Engineer: This site on an inner-membrane translocator from Halobacteria combines an exposed strand edge, hydrophobic patches and loops carrying both kinds of charge. How does a minibinder satisfy them together?

The target is: MTMSGGPLSAPAEQAYSELDEGIAKREILPRINTELIKEHKEHPIGRHSDDLERVLNYFRRQPMEGKYVILETEKFEEFYIGELPGVRGEPPEKLDNPLAGIDEAKDLPYPLKSVEQAEHAVFLRRIKDLQNKFDDS

The starting binder is: GFIRIIVTSQDSDAKSPLEMAEEIVDYLYNEDKYKDIYIERLEEKEDEDGNKYYIAYIFVELKN

Analyst: Every structure and outcome here is a model's prediction, untested by experiment. The binder pairs its first strand with the target's I70 and E72 and lays a helix against the target's M64 and L84 to G89. Replacements are always in the binder, and the residues they touch are the target's. Each variant is compared with the incumbent, the best design so far.

Engineer: Take I3F+Q10E. I3, in the first strand, rests on L71, and loop residue Q10 on R60. Which way would binding move, if at all?

Analyst: Upward, in the prediction, making this the incumbent. F3 reaches P92 as well as L71. E10 meets I45 and forms a salt bridge with R60, despite the nearby negative E119. Either the larger hydrophobic surface or the charge pairing could be responsible.

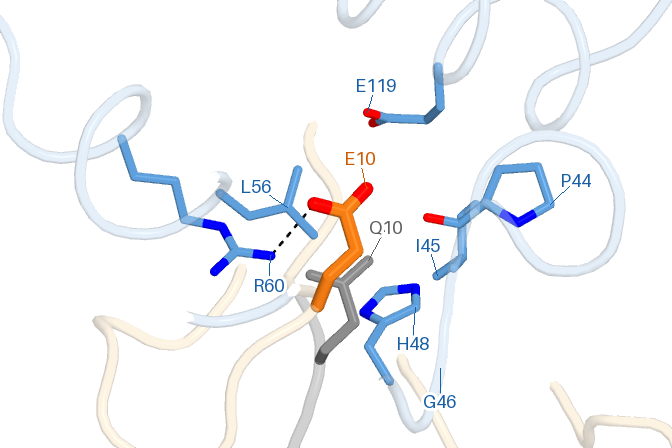
Q10E near target I45, R60 and E119, with the old side chain gray, the new one orange and target residues blue. These views use one predicted model apiece and draw its polar contacts as dashes; the description keeps to bonds found in a majority of the models.

Engineer: In E23K+Y34I+N64K, helix residue E23 grazes M64, loop residue Y34 hydrogen-bonds to the E90 backbone, and N64 has no steady contact. Is that neutral?

Analyst: Yes, neutral as modelled, so the incumbent stays. Neither lysine gains a contact and I34 loses touch, suggesting that the tyrosine's bond is dispensable.

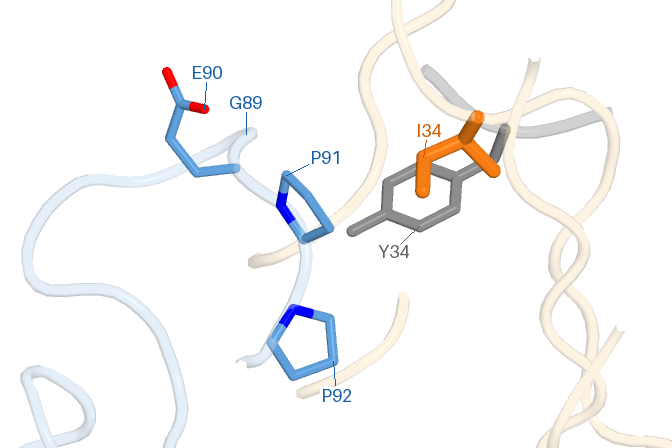
Y34I beside target G89 to P92.

Engineer: R4 pairs backbones with E72, and E10 contacts I45 and R60. Does R4K+E10N sacrifice strength?

Analyst: No, predicted strength is preserved, though the incumbent stands. K4 keeps the pairing, and N10 hydrogen-bonds to E53 and the G46 backbone. The binder's D13 takes over the R60 salt bridge, which may compensate.

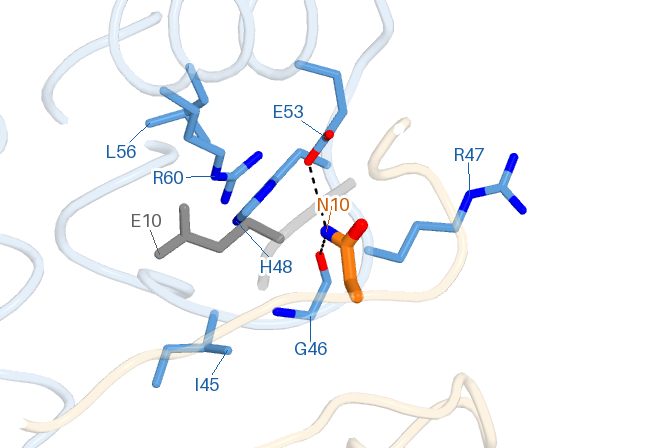
E10N near target G46, E53 and R60.

Engineer: Now Y27H+L28F+I55M. In the helix, Y27 lies against M64, P85 and R88 and bonds to the P85 and G89 backbones, while L28 touches L84, P85 and P92. Third-strand I55 skims V115. Stronger or weaker?

Analyst: Much weaker, by prediction. M55 settles on V115 and F28 adds E90 and P91, but both H27 and F28 lose P85. Releasing that part of the loop may be the cost.

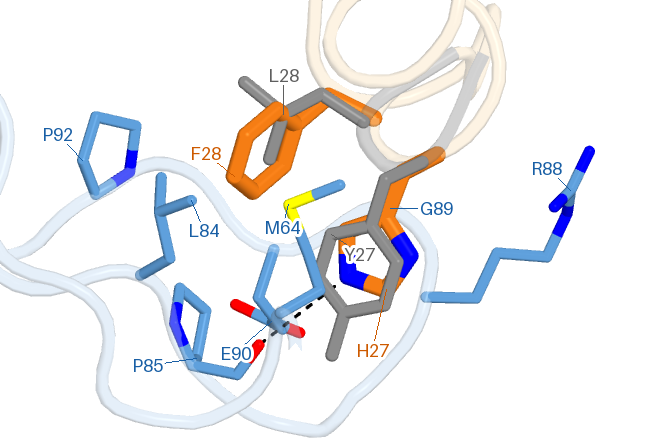
Y27H+L28F against target M64, L84, P85 and R88.

Engineer: What direction for F2H+E23M+E48Y? F2 lies on E74 with a backbone hydrogen bond, E23 brushes M64, and loop residue E48 brushes H43.

Analyst: Computed binding rises, and all three carry forward. H2 adds a hydrogen bond to E74, M23 nestles against M64, and Y48 covers H43 and bonds to the R47 backbone. Each plausibly suits its partner better, but their shares are unknown.

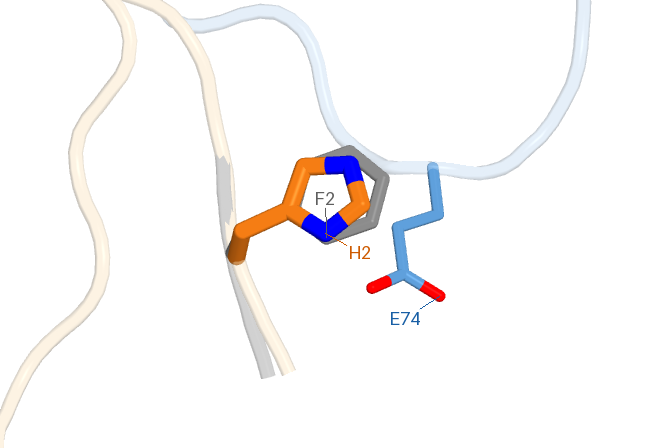
F2H beside target E74.

Engineer: Is N30S+K45R+Y53K a neutral change? Loop residue N30 touches G89, second-strand K45 hardly reaches E116, and third-strand Y53 rests on I45.

Analyst: No, it's predicted to be detrimental. S30 and K53 keep those partners, and R45 even forms a salt bridge with E116. Perhaps lysine covers the hydrophobic I45 less well than a ring does.

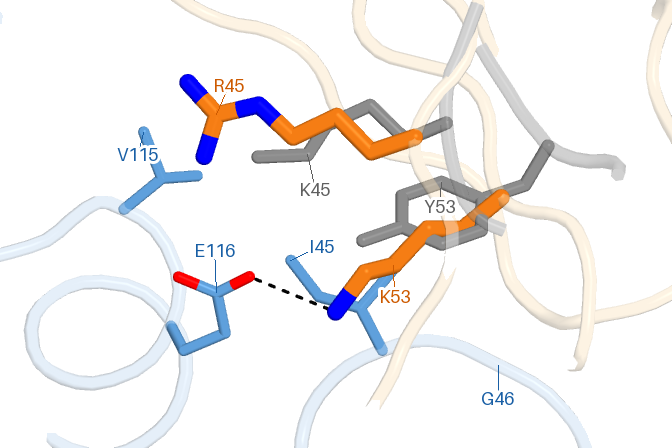
Y53K+K45R near target I45 and E116.

Engineer: F3 sits on L71 and P92, second-strand D47 on G46, and third-strand N51 just reaches R47. Does F3N+D47E+N51H give up strength?

Analyst: Yes, modelled strength drops, and the binder shifts. E47 bonds to H48 but approaches the like-charged E53, to which H51 bonds. Small, polar N3 abandons both hydrophobic partners, a likely contributor.

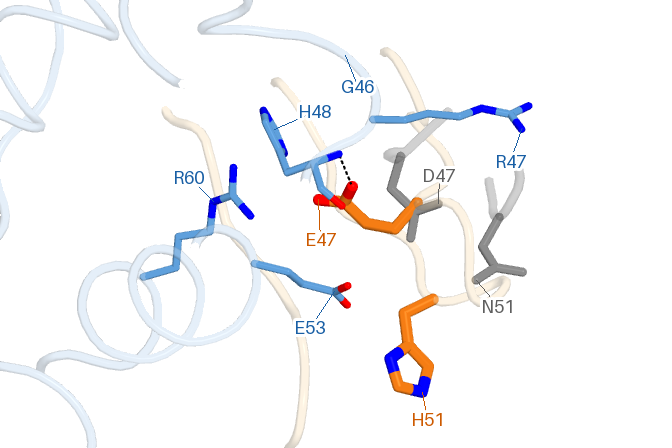
D47E+N51H near target H48 and E53, with the old binder overlaid on the new pose.

Engineer: I6 pairs backbones with I70 and sits among I70, E72, F79 and V115, while Y53 covers I45. Is I6Y+Y53I stronger or weaker?

Analyst: Weaker, the model says. Y6 keeps its partners and adds a hydrogen bond to E72, and I53 still touches I45. The contacts don't explain the decline, though the ring at 53 is again missing.

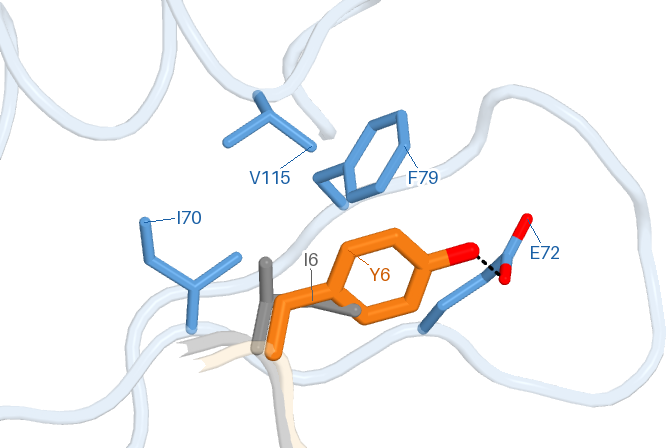
I6Y among target I70, E72, F79 and V115.

Engineer: First-strand I5 lies on V69 and L71, and loop residue S12 grazes R60. Where does I5H+S12D take binding?

Analyst: Sharply downward, as computed. The binder moves, D12 finds no steady partner, and H5 trades both hydrophobic contacts for K67. A polar ring probably suits that patch poorly.

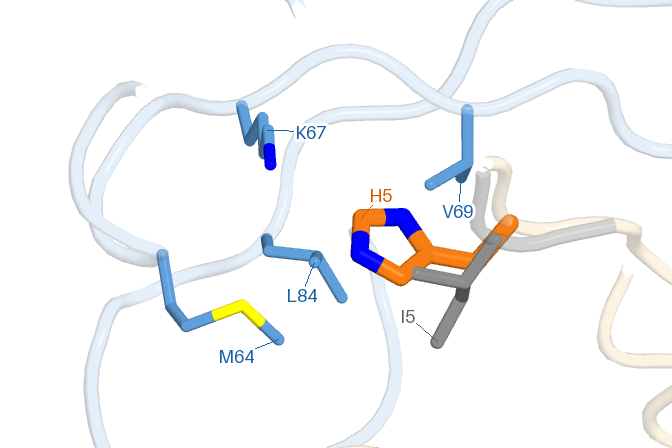
I5H near target K67 and V69, with the old binder overlaid on the new pose.

Engineer: Y34 bonds to the E90 backbone, and N51 scarcely touches R47. Is Y34F+N51E neutral?

Analyst: No, it's predicted to be beneficial and becomes the incumbent. F34 lies against E90 and P91, while E51 has no steady contact. Aromatic rings stack well on proline, which could explain a gain that the isoleucine variant lacked, though neither replacement is isolated.

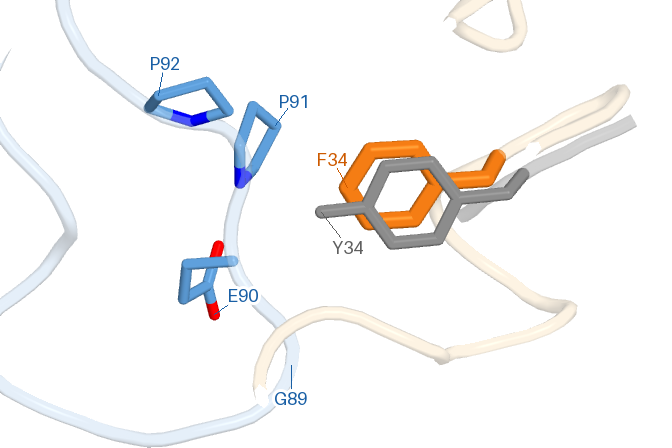
Y34F beside target E90 and P91.

Engineer: G1 brushes E74, and H2 hydrogen-bonds to it. Does G1K+H2K cost any strength?

Analyst: No, strength is expected to hold, and the incumbent stays. K1 makes no steady contact, and K2 touches E74 without the hydrogen bonds, so these seem inessential.

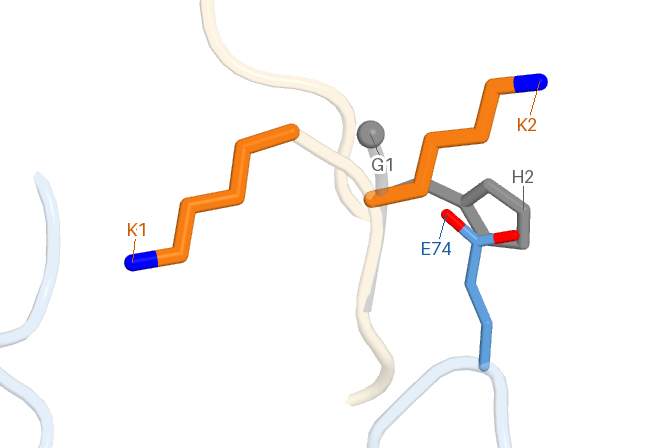
G1K+H2K near target E74.

Engineer: Stronger or weaker for R4K+E19L+M23F? R4 pairs with E72. In the helix, E19 has no steady partner and M23 now only skims M64.

Analyst: Weaker, in the prediction. K4 keeps its pairing, L19 stays out of contact and F23 rests on M64. The binder's E10 loses I45, and its D11 loses a backbone bond to K67. R4K was tolerated earlier, so suspicion leans toward the helix replacements.

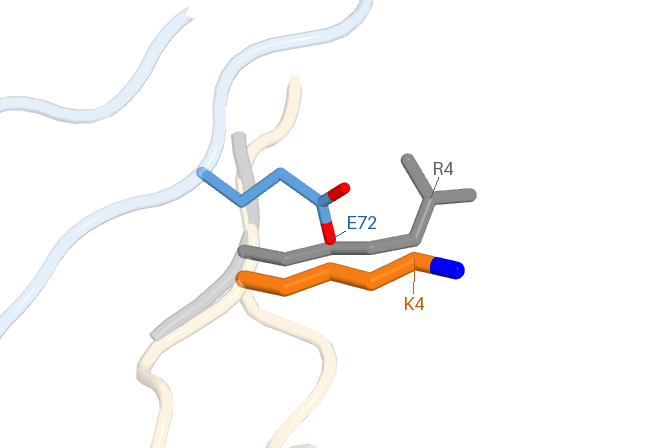
R4K beside target E72.

Engineer: Loop residue S9 grazes R60, and E10 has its I45 contact and R60 salt bridge. Which way does S9L+E10F go?

Analyst: Modelled binding falls steeply. L9 has no steady partner, and F10 touches I45 and R60 without pairing the charge. Since the asparagine variant held up, the trouble may be losing polarity here more than losing charge.

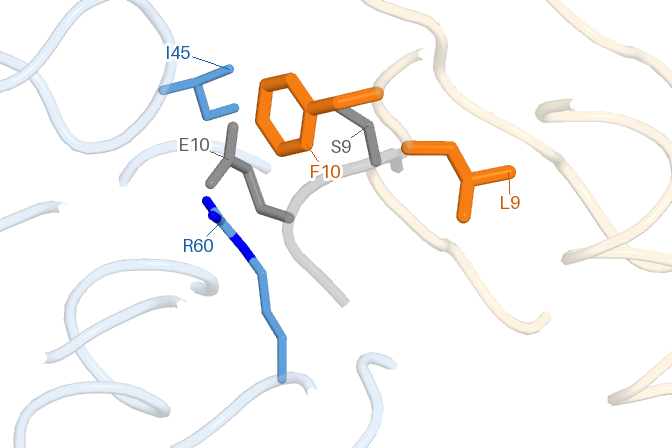
S9L+E10F near target I45 and R60, with the old binder overlaid on the new pose.

Engineer: Is E10K+Y27H+N30D neutral? E10 pairs with R60, Y27 spans M64 and much of P85 to G89, and N30 now bonds to the G89 backbone.

Analyst: No, it's predicted to be severely detrimental. K10 turns to G46, H48 and E53, leaving R60, and D30 loses its hydrogen bond. H27 loses V87 but keeps P85 this time, so losing P85 cannot explain both histidine results.

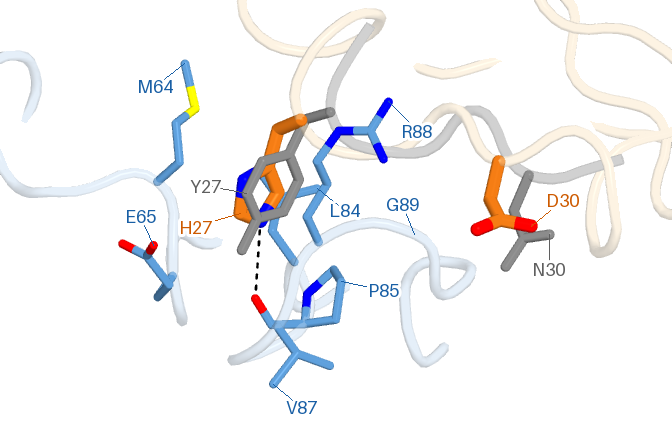
Y27H+N30D against target M64, P85, R88 and G89.

Engineer: S12 skims R60 and K67, Y27 holds that same loop, and D47 touches G46. Does S12Q+Y27E+D47Q sacrifice strength?

Analyst: Yes, a great deal of predicted strength. Q12 only grazes R60, and Q47 adds a bond to the R47 backbone. E27 gains a salt bridge with R88 but gives up P85 and V87. Charge seems a poor substitute for tyrosine's broad ring.

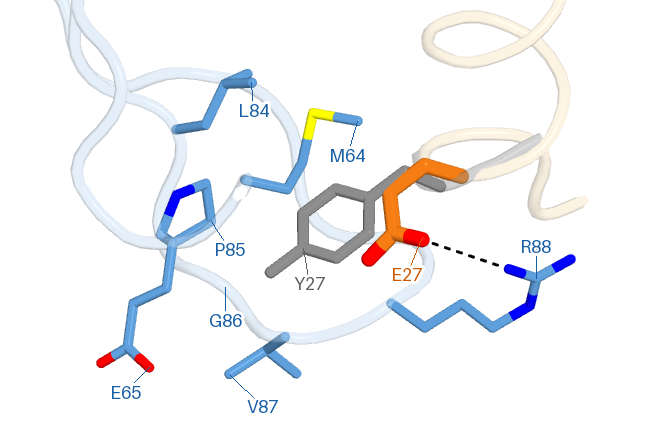
Y27E near target M64, P85, V87 and R88.

Engineer: S9 brushes R60, and helix residue I24 lies on M64 and L84. Is S9M+I24V stronger or weaker?

Analyst: Neither; they compute about equal, and the incumbent remains. The binder shifts, M9 only brushes R60, and the shorter V24 keeps M64 alone. Its reach to L84 appears expendable.

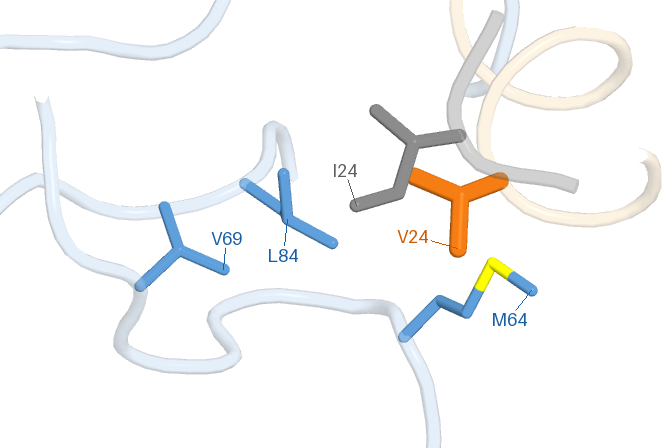
I24V near target M64, V69 and L84.

Engineer: Which design comes out best overall?

Analyst: The one carrying F2H+I3F+Q10E+E23M+Y34F+E48Y+N51E, predicted to bind far better than the start.

Its sequence is: GHFRIIVTSEDSDAKSPLEMAEMIVDYLYNEDKFKDIYIERLEEKEDYDGEKYYIAYIFVELKN

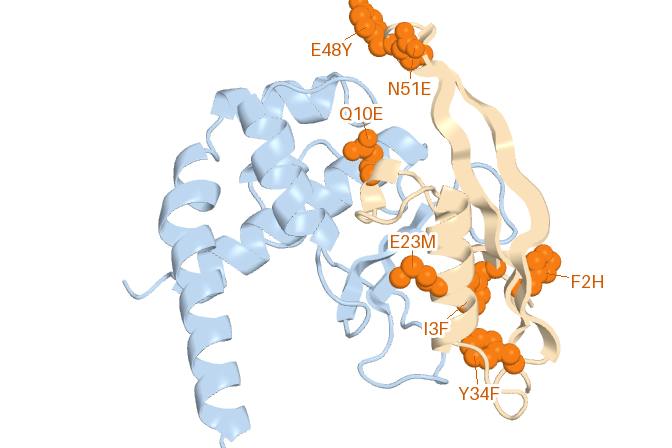
The whole final complex, with the target pale blue, the binder pale orange and side chains that differ from the start as orange spheres.

Engineer: What does this target want from a binder?

Analyst: The predictions favor backbone pairing from binder positions 4 and 6 to the target's E72 and I70, supported by phenylalanine at 3 and isoleucine at 5 and 6. Along the target's L84 to P92 loop, they favor tyrosine at binder position 27, leucine at 28 and phenylalanine at 34. Near the target's I45 and R60, they favor tyrosine at 53 and glutamate at 10, where asparagine is also tolerated.

They argue against polar residues at 3 and 5, phenylalanine or lysine at 10, and giving up the tyrosines at 27 and 53. Because replacements come in groups, these preferences are inferences. An added salt bridge or hydrogen bond is no assurance of better predicted binding, especially when hydrophobic contact is lost alongside it.